Designing a nanobody against UPF0235 protein E3J70_07340

Target, from Candidatus Heimdallarchaeota archaeon: MVLRDTISESENNVVLQLQVKPNSKKQEIIVDSFDKKITVFVKAQPDKGKANKELLKFMAKILEKTTSDISIVAGQTSRDKTIIVRNDSKQNVERKILEFERQ

Starting nanobody: QVQLVESGGGLVQAGGSLRLSCAASGFTSDNLIYRWYRQAPGKEREWVAAIEVRYDSTYYADSVKGRFTISRDNAKNTVYLQMNSLKPEDTAVYYCNVGEIDDGIIVEEYWGQGTQVTVSA

Co-folded model of the target and the binder:
Amino acid sequence: MVLRDTISESENNVVLQLQVKPNSKKQEIIVDSFDKKITVFVKAQPDKGKANKELLKFMAKILEKTTSDISIVAGQTSRDKTIIVRNDSKQNVERKILEFERQ
Amino acid sequence: QVQLVESGGGLVQAGGSLRLSCAASGFTSDNLIYRWYRQAPGKEREWVAAIEVRYDSTYYADSVKGRFTISRDNAKNTVYLQMNSLKPEDTAVYYCNVGEIDDGIIVEEYWGQGTQVTVSA
């Protein structure tokens, strides 16, 4: 599966482009390899502070990282978000997302 | 009081270069992220580049990777965007943005007024 424009590298860090859907019944991550989109569903209302905090915690769980390893660098108020994962590789991040999605 | 002042925009021919500056003052936190955004006519504002102060790490959108470089002058609290190999599609108003980070989340953010970059064919 190729997620070229959705997952990229910068130095020793990974940049993720995500679409976030708040106010969901459960947390989940869906990869659409045809559209090259990653969608993350969170339970929190679209209150930017709460949904963003839940997003970071969920992504940390998926990527087997801590929340201090992850930051939202763009899209604070939109559903299209850019996230940094520190000290990782594109290959490892893609693998972990796909493994988690298959559960 | 937080102040962000952008400069360096202008008109340049395709293939040329420009350097944007963002002078920042009034921050009390050292956990900051500086970002450049741009907005072309009729399009949504899009993220271009970021630099995290705490980690001294830089990040780029795919559309500018390899052509643009974000950097920071530690002594002057000034962030730069060096734009090389400019294309007409880089034409936009460029905005400096600073976010204060607490626990991985931006809890405050500030915007500059923007500086126009026009790239002619």
């Amino acid at each position: 599966m190729v997620l070229r424009d959705t997952i990229s590298e910068s130095e020793n860090n990974v940049v993720l482009q995500l679409q976030v859907k708040p106010n969901s019944k459960k947390q989940e991550i869906i990869v659409d390899s045809f559209d090259k989109k990653i969608t993350v569903f969170v339970k929190a209302q679209p209150d930017k502070g709460k949904a963003n905090k839940e997003l970071l915690k969920f992504m940390a769980k998926i990527l087997e990282k801590t929340t201090s390893d992850i930051s939202i660098v763009a899209g604070q108020t939109s559903r299209d978000k850019t996230i940094i994962v520190r000290n990782d590789s594109k290959q490892n991040v893609e693998r972990k997302i796909l493994e988690f999605e298959r559960q | 009081q937080v102040q962000l002042v952008e400069s360096g925009g202008g008109l340049v021919q395709a293939g040329g270069s420009l350097r944007l500056s963002c002078a920042a003052s009034g921050f009390t936190s050292d956990n900051l992220i500086y970002r450049w955004y741009r907005q072309a006519p009729g399009k949504e504002r899009e993220w271009v580049a970021a630099i995290e102060v705490r980690y001294d790490s830089t990040y780029y959108a795919d559309s500018v990777k390899g052509r643009f470089t974000i950097s920071r002058d530690n002594a002057k609290n000034t962030v730069y965007l060096q734009m090389n190999s400019l294309k007409p599609e880089d034409t936009a108003v460029y905005y400096c943005n600073v976010g204060e980070i607490d626990d991985g989340i931006i809890v405050e953010e500030y915007w500059g007024q923007g500086t126009q970059v026009t790239v002619s064919a």

The site centres on target strands carrying S8 to V15, I70 to A74 and T82 to R86, with adjoining loops and helical residues. Numbering is sequential along each chain and follows no antibody scheme. Nothing was measured: all structures and effects on binding are a model's predictions. Mutations are always in the binder.

1. E52Y replaces a CDR2 glutamate that hydrogen-bonds to target S71 and forms a salt bridge with target R86. Does it give the target a stronger partner than the starting design? Prediction: No, a weaker one. The model finds no reliable pose, plausibly because tyrosine cannot supply the charge pairing. The start remains the running best.

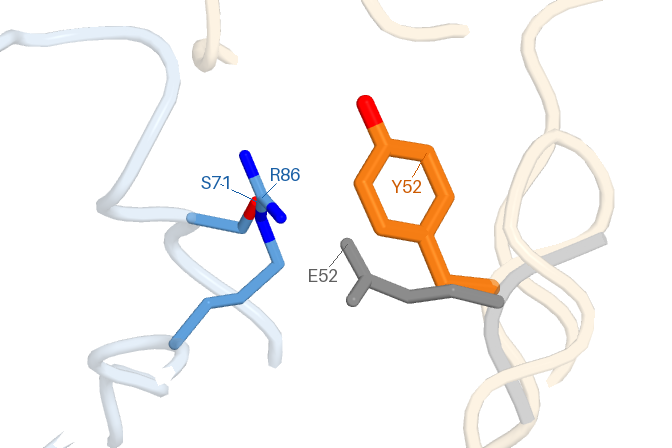
E52Y beside target S71 and R86, with the old side chain gray, the new one orange and target residues blue. Throughout, dashed lines are the polar contacts of just the one model drawn; the description keeps to bonds found in a majority of the models.

2. I101M changes a CDR3 isoleucine with no lasting target contact. Does it make this a better binder? Prediction: Yes, and it becomes the running best. Methionine only grazes target S71 and I72, but binder G104 gains a backbone-to-backbone hydrogen bond with I72. An unbranched side chain may let the loop settle against that strand.

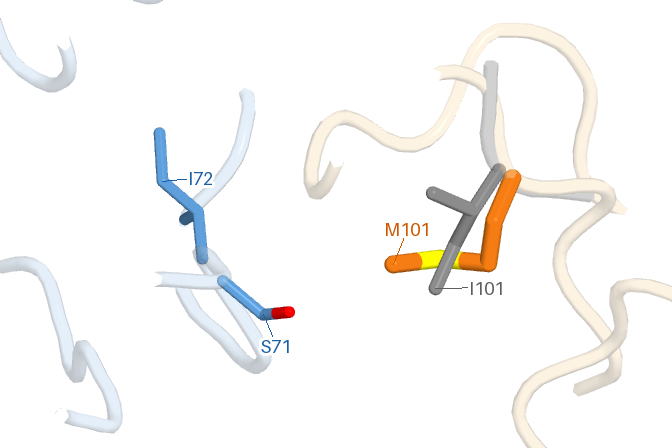
I101M beside target S71 and I72.

3. Y59R replaces a CDR2 tyrosine resting against target N13, V73 and I84. Does it improve recognition of the target? Prediction: No, recognition worsens greatly. No convincing pose emerges. A flexible, charged side chain probably suits this largely nonpolar patch poorly.

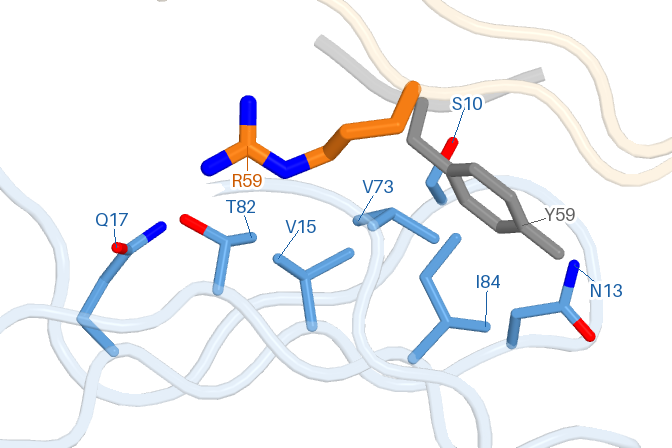
Y59R among target residues including N13, V73 and I84.

4. E100Y changes a CDR3 glutamate that makes no consistent target contact. Does it weaken binding? Prediction: No, it strengthens it, and joins I101M in the running best. The tyrosine has no steady partner either, although binder framework residue W47 now meets target V15. The contacts do not clearly explain the gain.

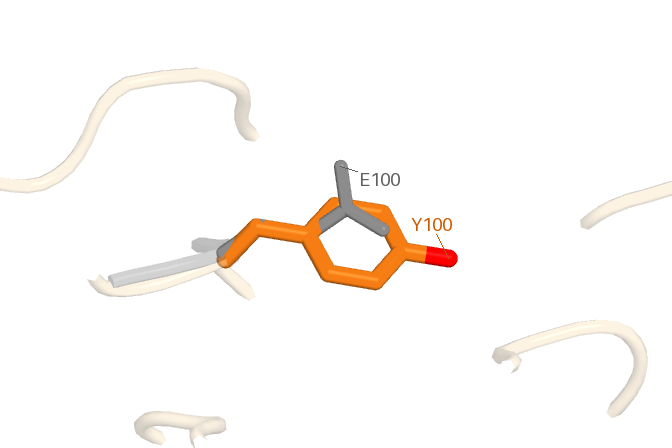
E100Y, with no target residue near enough to draw.

5. R54A shortens a CDR2 arginine with no regular partner on the target. Does the target get a stronger binder than the running best? Prediction: No, an equivalent one, so the running best stands. Alanine likewise makes no lasting contact, and binder R35 loses its hydrogen bond to target Q76 at no evident cost.

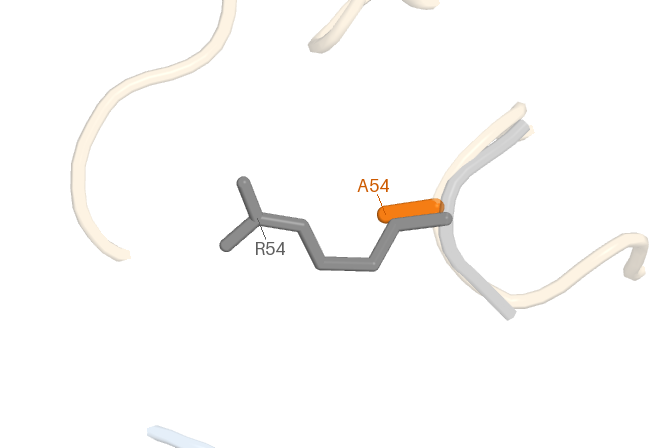
R54A, with no target residue in drawing range.

6. Y59Q swaps the CDR2 ring lying on target N13, V73 and I84 for a neutral amide. Is this a better binder? Prediction: No, a far worse one. Glutamine reaches target V15, V73 and I84, but binder W47 loses target V15 and binder T58 loses its bond to target E11. The patch seems to need the ring's broad surface.

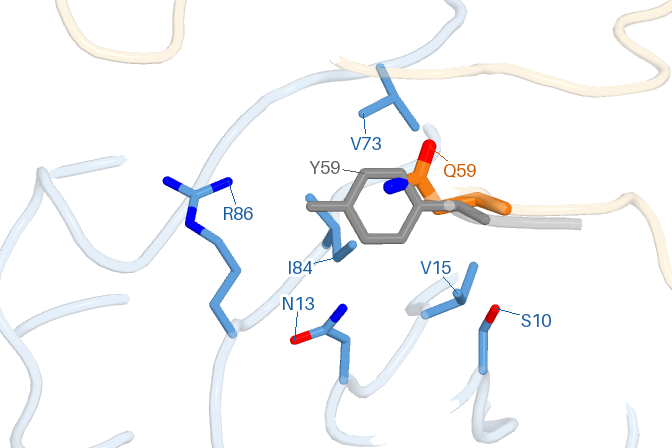
Y59Q among target residues including N13, V15, V73 and I84.

7. I106L alters the branching of a CDR3 residue that leans on target Q76. Does recognition improve? Prediction: No, it worsens. Leucine contacts target V73 and pairs its backbone with target I72, but binder R35 loses its bond to target Q76, and binder W47 leaves target A74 and T82. These losses may outweigh the gains.

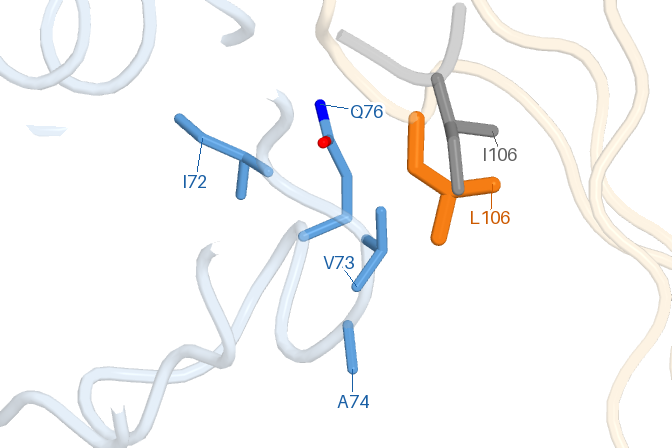
I106L beside target I72, V73, A74 and Q76.

8. M101D replaces the CDR3 methionine that brushes target S71 and I72. Does it weaken binding? Prediction: Yes, severely. The model cannot place the binder with confidence. Unlike isoleucine or methionine, aspartate brings a charge, which may be costly near nonpolar target I72.

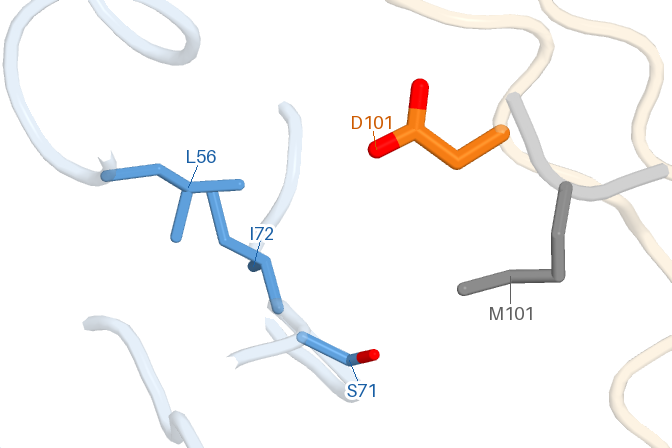
M101D laid onto the earlier design's pose, beside target L56, S71 and I72.

9. T58R replaces a CDR2 threonine that hydrogen-bonds to target E11 and, through its backbone, to target S10. Does it give the target a stronger partner? Prediction: No, an equivalent one, and it is not kept. Arginine lies against E11 and forms a salt bridge, perhaps merely repaying the lost hydrogen bonds.

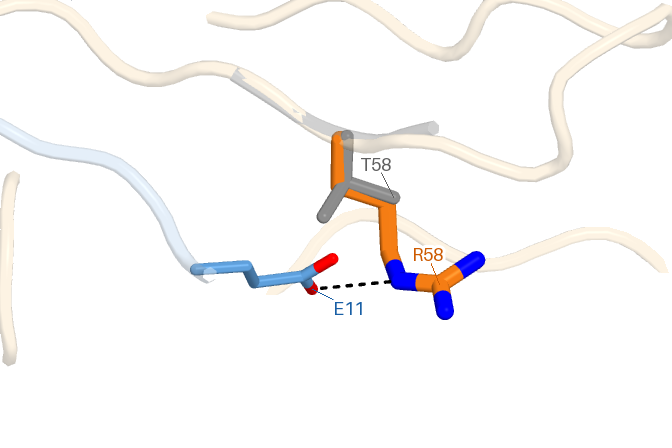
T58R beside target E11.

10. R35K/E52L changes a CDR1 arginine that hydrogen-bonds to target Q76 and the V73 backbone, plus the CDR2 glutamate that engages target S71 and R86. Does the pair make a better binder? Prediction: No, a worse one. Lysine keeps only the V73 bond, while leucine just skims V73. The lost polar contacts probably matter, but neither mutation can be blamed separately.

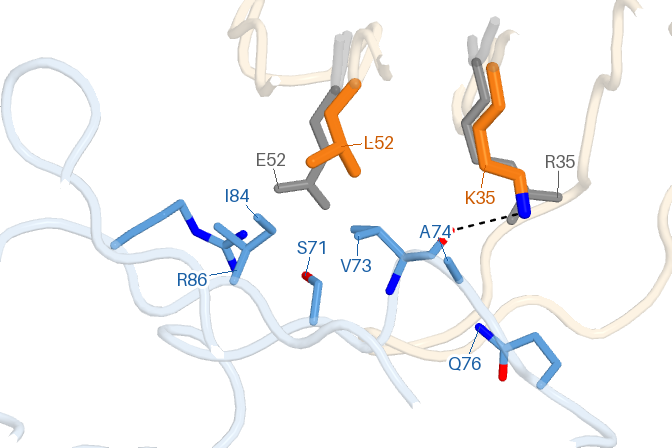
R35K/E52L among target residues including S71, V73, Q76 and R86.

11. R35H changes only the CDR1 arginine that bridges target Q76 and the V73 backbone. Does it confer improved recognition? Prediction: No, recognition worsens. Histidine keeps the backbone bond and rests on V73 but misses Q76, and binder E52 loses its bond to target S71. Arginine's long reach and forked tip may serve this position better.

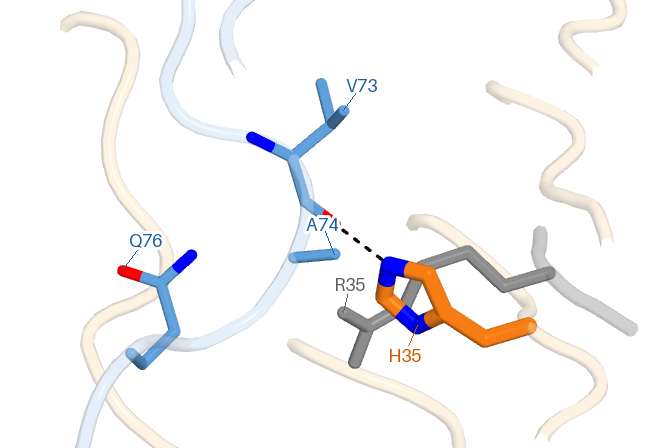
R35H beside target V73, A74 and Q76.

12. S57R enlarges a CDR2 serine in faint contact with target N13 and R86. Does it weaken binding? Prediction: Yes, it does. Arginine hydrogen-bonds to target N13 and N87 and lies against R86. Bringing like charges together may cost more than those bonds return.

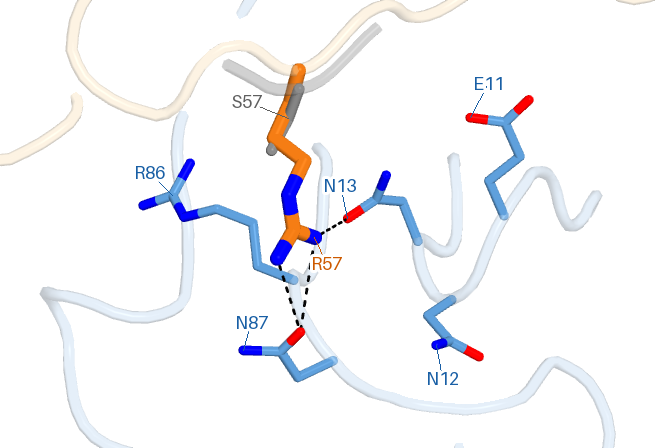
S57R among target residues including N13, R86 and N87.

13. I106H puts a polar ring where the CDR3 isoleucine meets target Q76. Does the target gain a stronger partner? Prediction: No, a much weaker one. Histidine finds no steady contact and the binder shifts, breaking CDR2 contacts with target E11, S71 and R86. Position 106 may help set the whole binder's orientation.

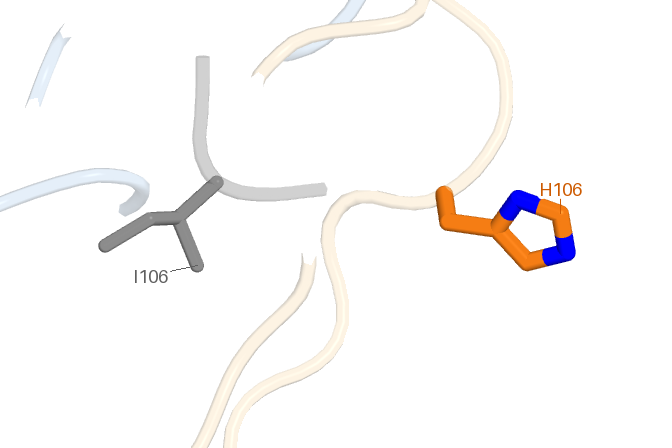
I106H with the old binder laid onto the new pose and no target residue near enough to draw.

14. T58I/G104V replaces the CDR2 threonine bonded to target S10 and E11, and the CDR3 glycine whose backbone pairs with target I72. Is the result a better binder? Prediction: No, it is about the same, and neither mutation is kept. Isoleucine's backbone bonds to target N13; valine retains the pairing and contacts target L56, I70 and S71. Contacts lost by binder R35 and W47 may offset these gains.

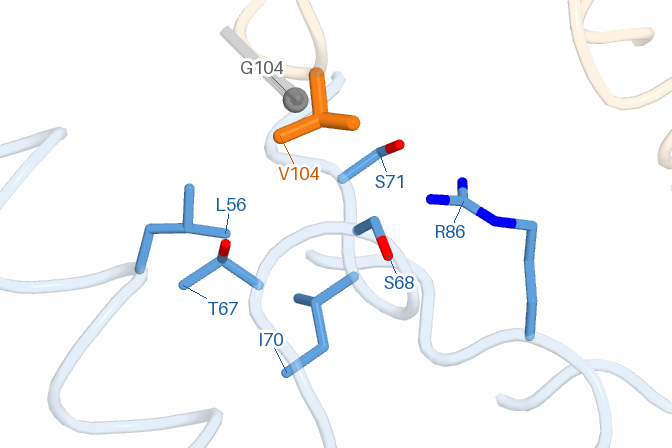
G104V among target residues including L56, I70 and S71.

15. Y59K puts lysine in place of the CDR2 tyrosine covering target N13, V73 and I84. Does recognition improve? Prediction: No, it worsens sharply, with no dependable pose. Since neutral glutamine also fares badly, losing the ring is a likelier common cause than charge alone.

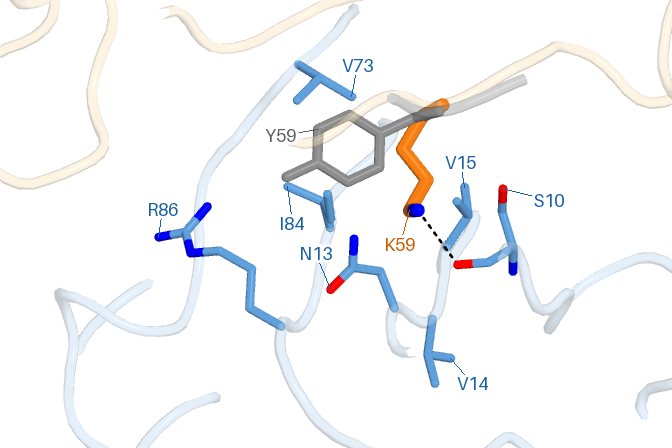
Y59K among target residues including N13, V73 and I84.

16. R54A/I106P trims the CDR2 arginine that lacks a steady contact and replaces the CDR3 isoleucine touching target Q76. Does the pair weaken binding? Prediction: No, it strengthens it, and both mutations enter the running best. Proline nestles against target I72 and Q76, binder E109 gains a hydrogen bond to Q76, and binder W47 reaches target V73. Because R54A alone is neutral, proline probably drives the gain, perhaps by stiffening the loop in a way leucine and histidine cannot.

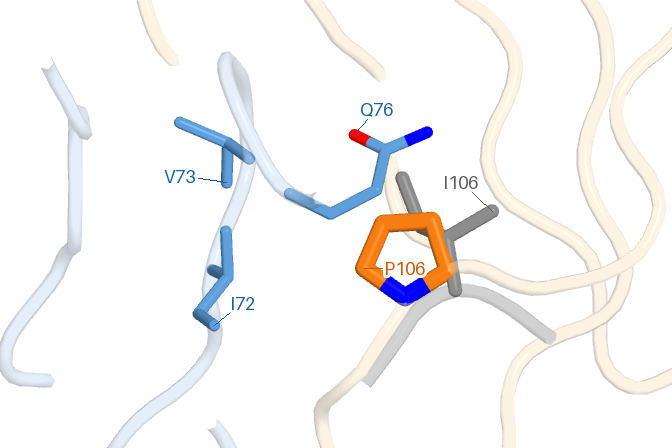
I106P beside target I72, V73 and Q76.

17. Y55E replaces a CDR2 tyrosine that lies on target R86 and hydrogen-bonds to the backbone of target S68. Does it give the target a stronger partner? Prediction: No, a weaker one. Glutamate still touches R86 but forms no salt bridge, and the S68 bond disappears. Tyrosine's reach and flat face seem more useful here than an opposite charge.

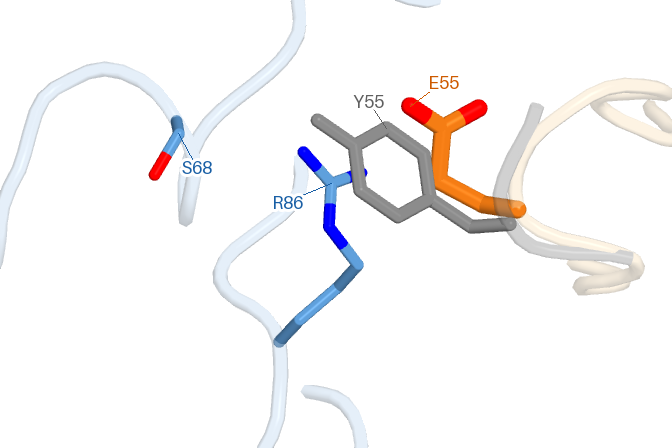
Y55E beside target S68 and R86.

The overall best is design 16, which carries R54A/E100Y/I101M/I106P. It is predicted to bind far better than the start, with a confidently modelled interface.

Final nanobody: QVQLVESGGGLVQAGGSLRLSCAASGFTSDNLIYRWYRQAPGKEREWVAAIEVAYDSTYYADSVKGRFTISRDNAKNTVYLQMNSLKPEDTAVYYCNVGYMDDGIPVEEYWGQGTQVTVSA

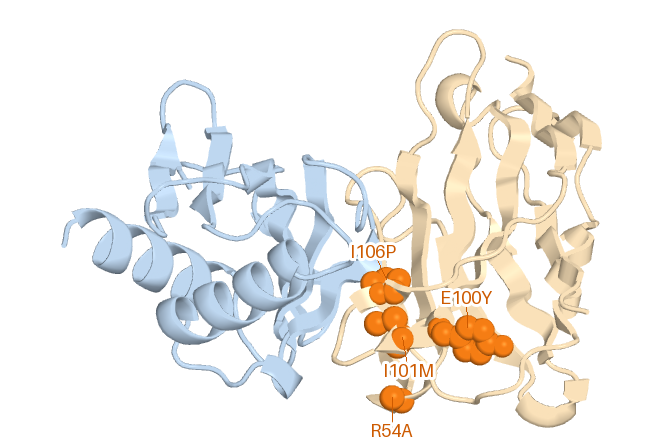
The final complex, with the target pale blue, the binder pale orange and side chains that differ from the start as orange spheres.

The predictions favor a binder with nonpolar cover around target V73, supplied by I33, W47 and Y59, the last also reaching target N13 and I84. Around this centre they favor specific polar partners: arginine at binder position 35 for target Q76 and the V73 backbone, glutamate at 52 for target S71 and R86, and tyrosine at 55 for target S68 and R86.

In CDR3, they favor tyrosine at 100, methionine at 101 and probably proline at 106. In that loop, G104 pairs with the backbone of target I72, I105 lies against target N52, K53 and L56, and E109 bonds to target Q76.

Binder positions 54 and 58 appear tolerant of the changes tried. The predictions argue against removing the rings at 55 and 59, disturbing R35 or E52, or placing arginine at 57, aspartate at 101, or leucine or histidine at 106.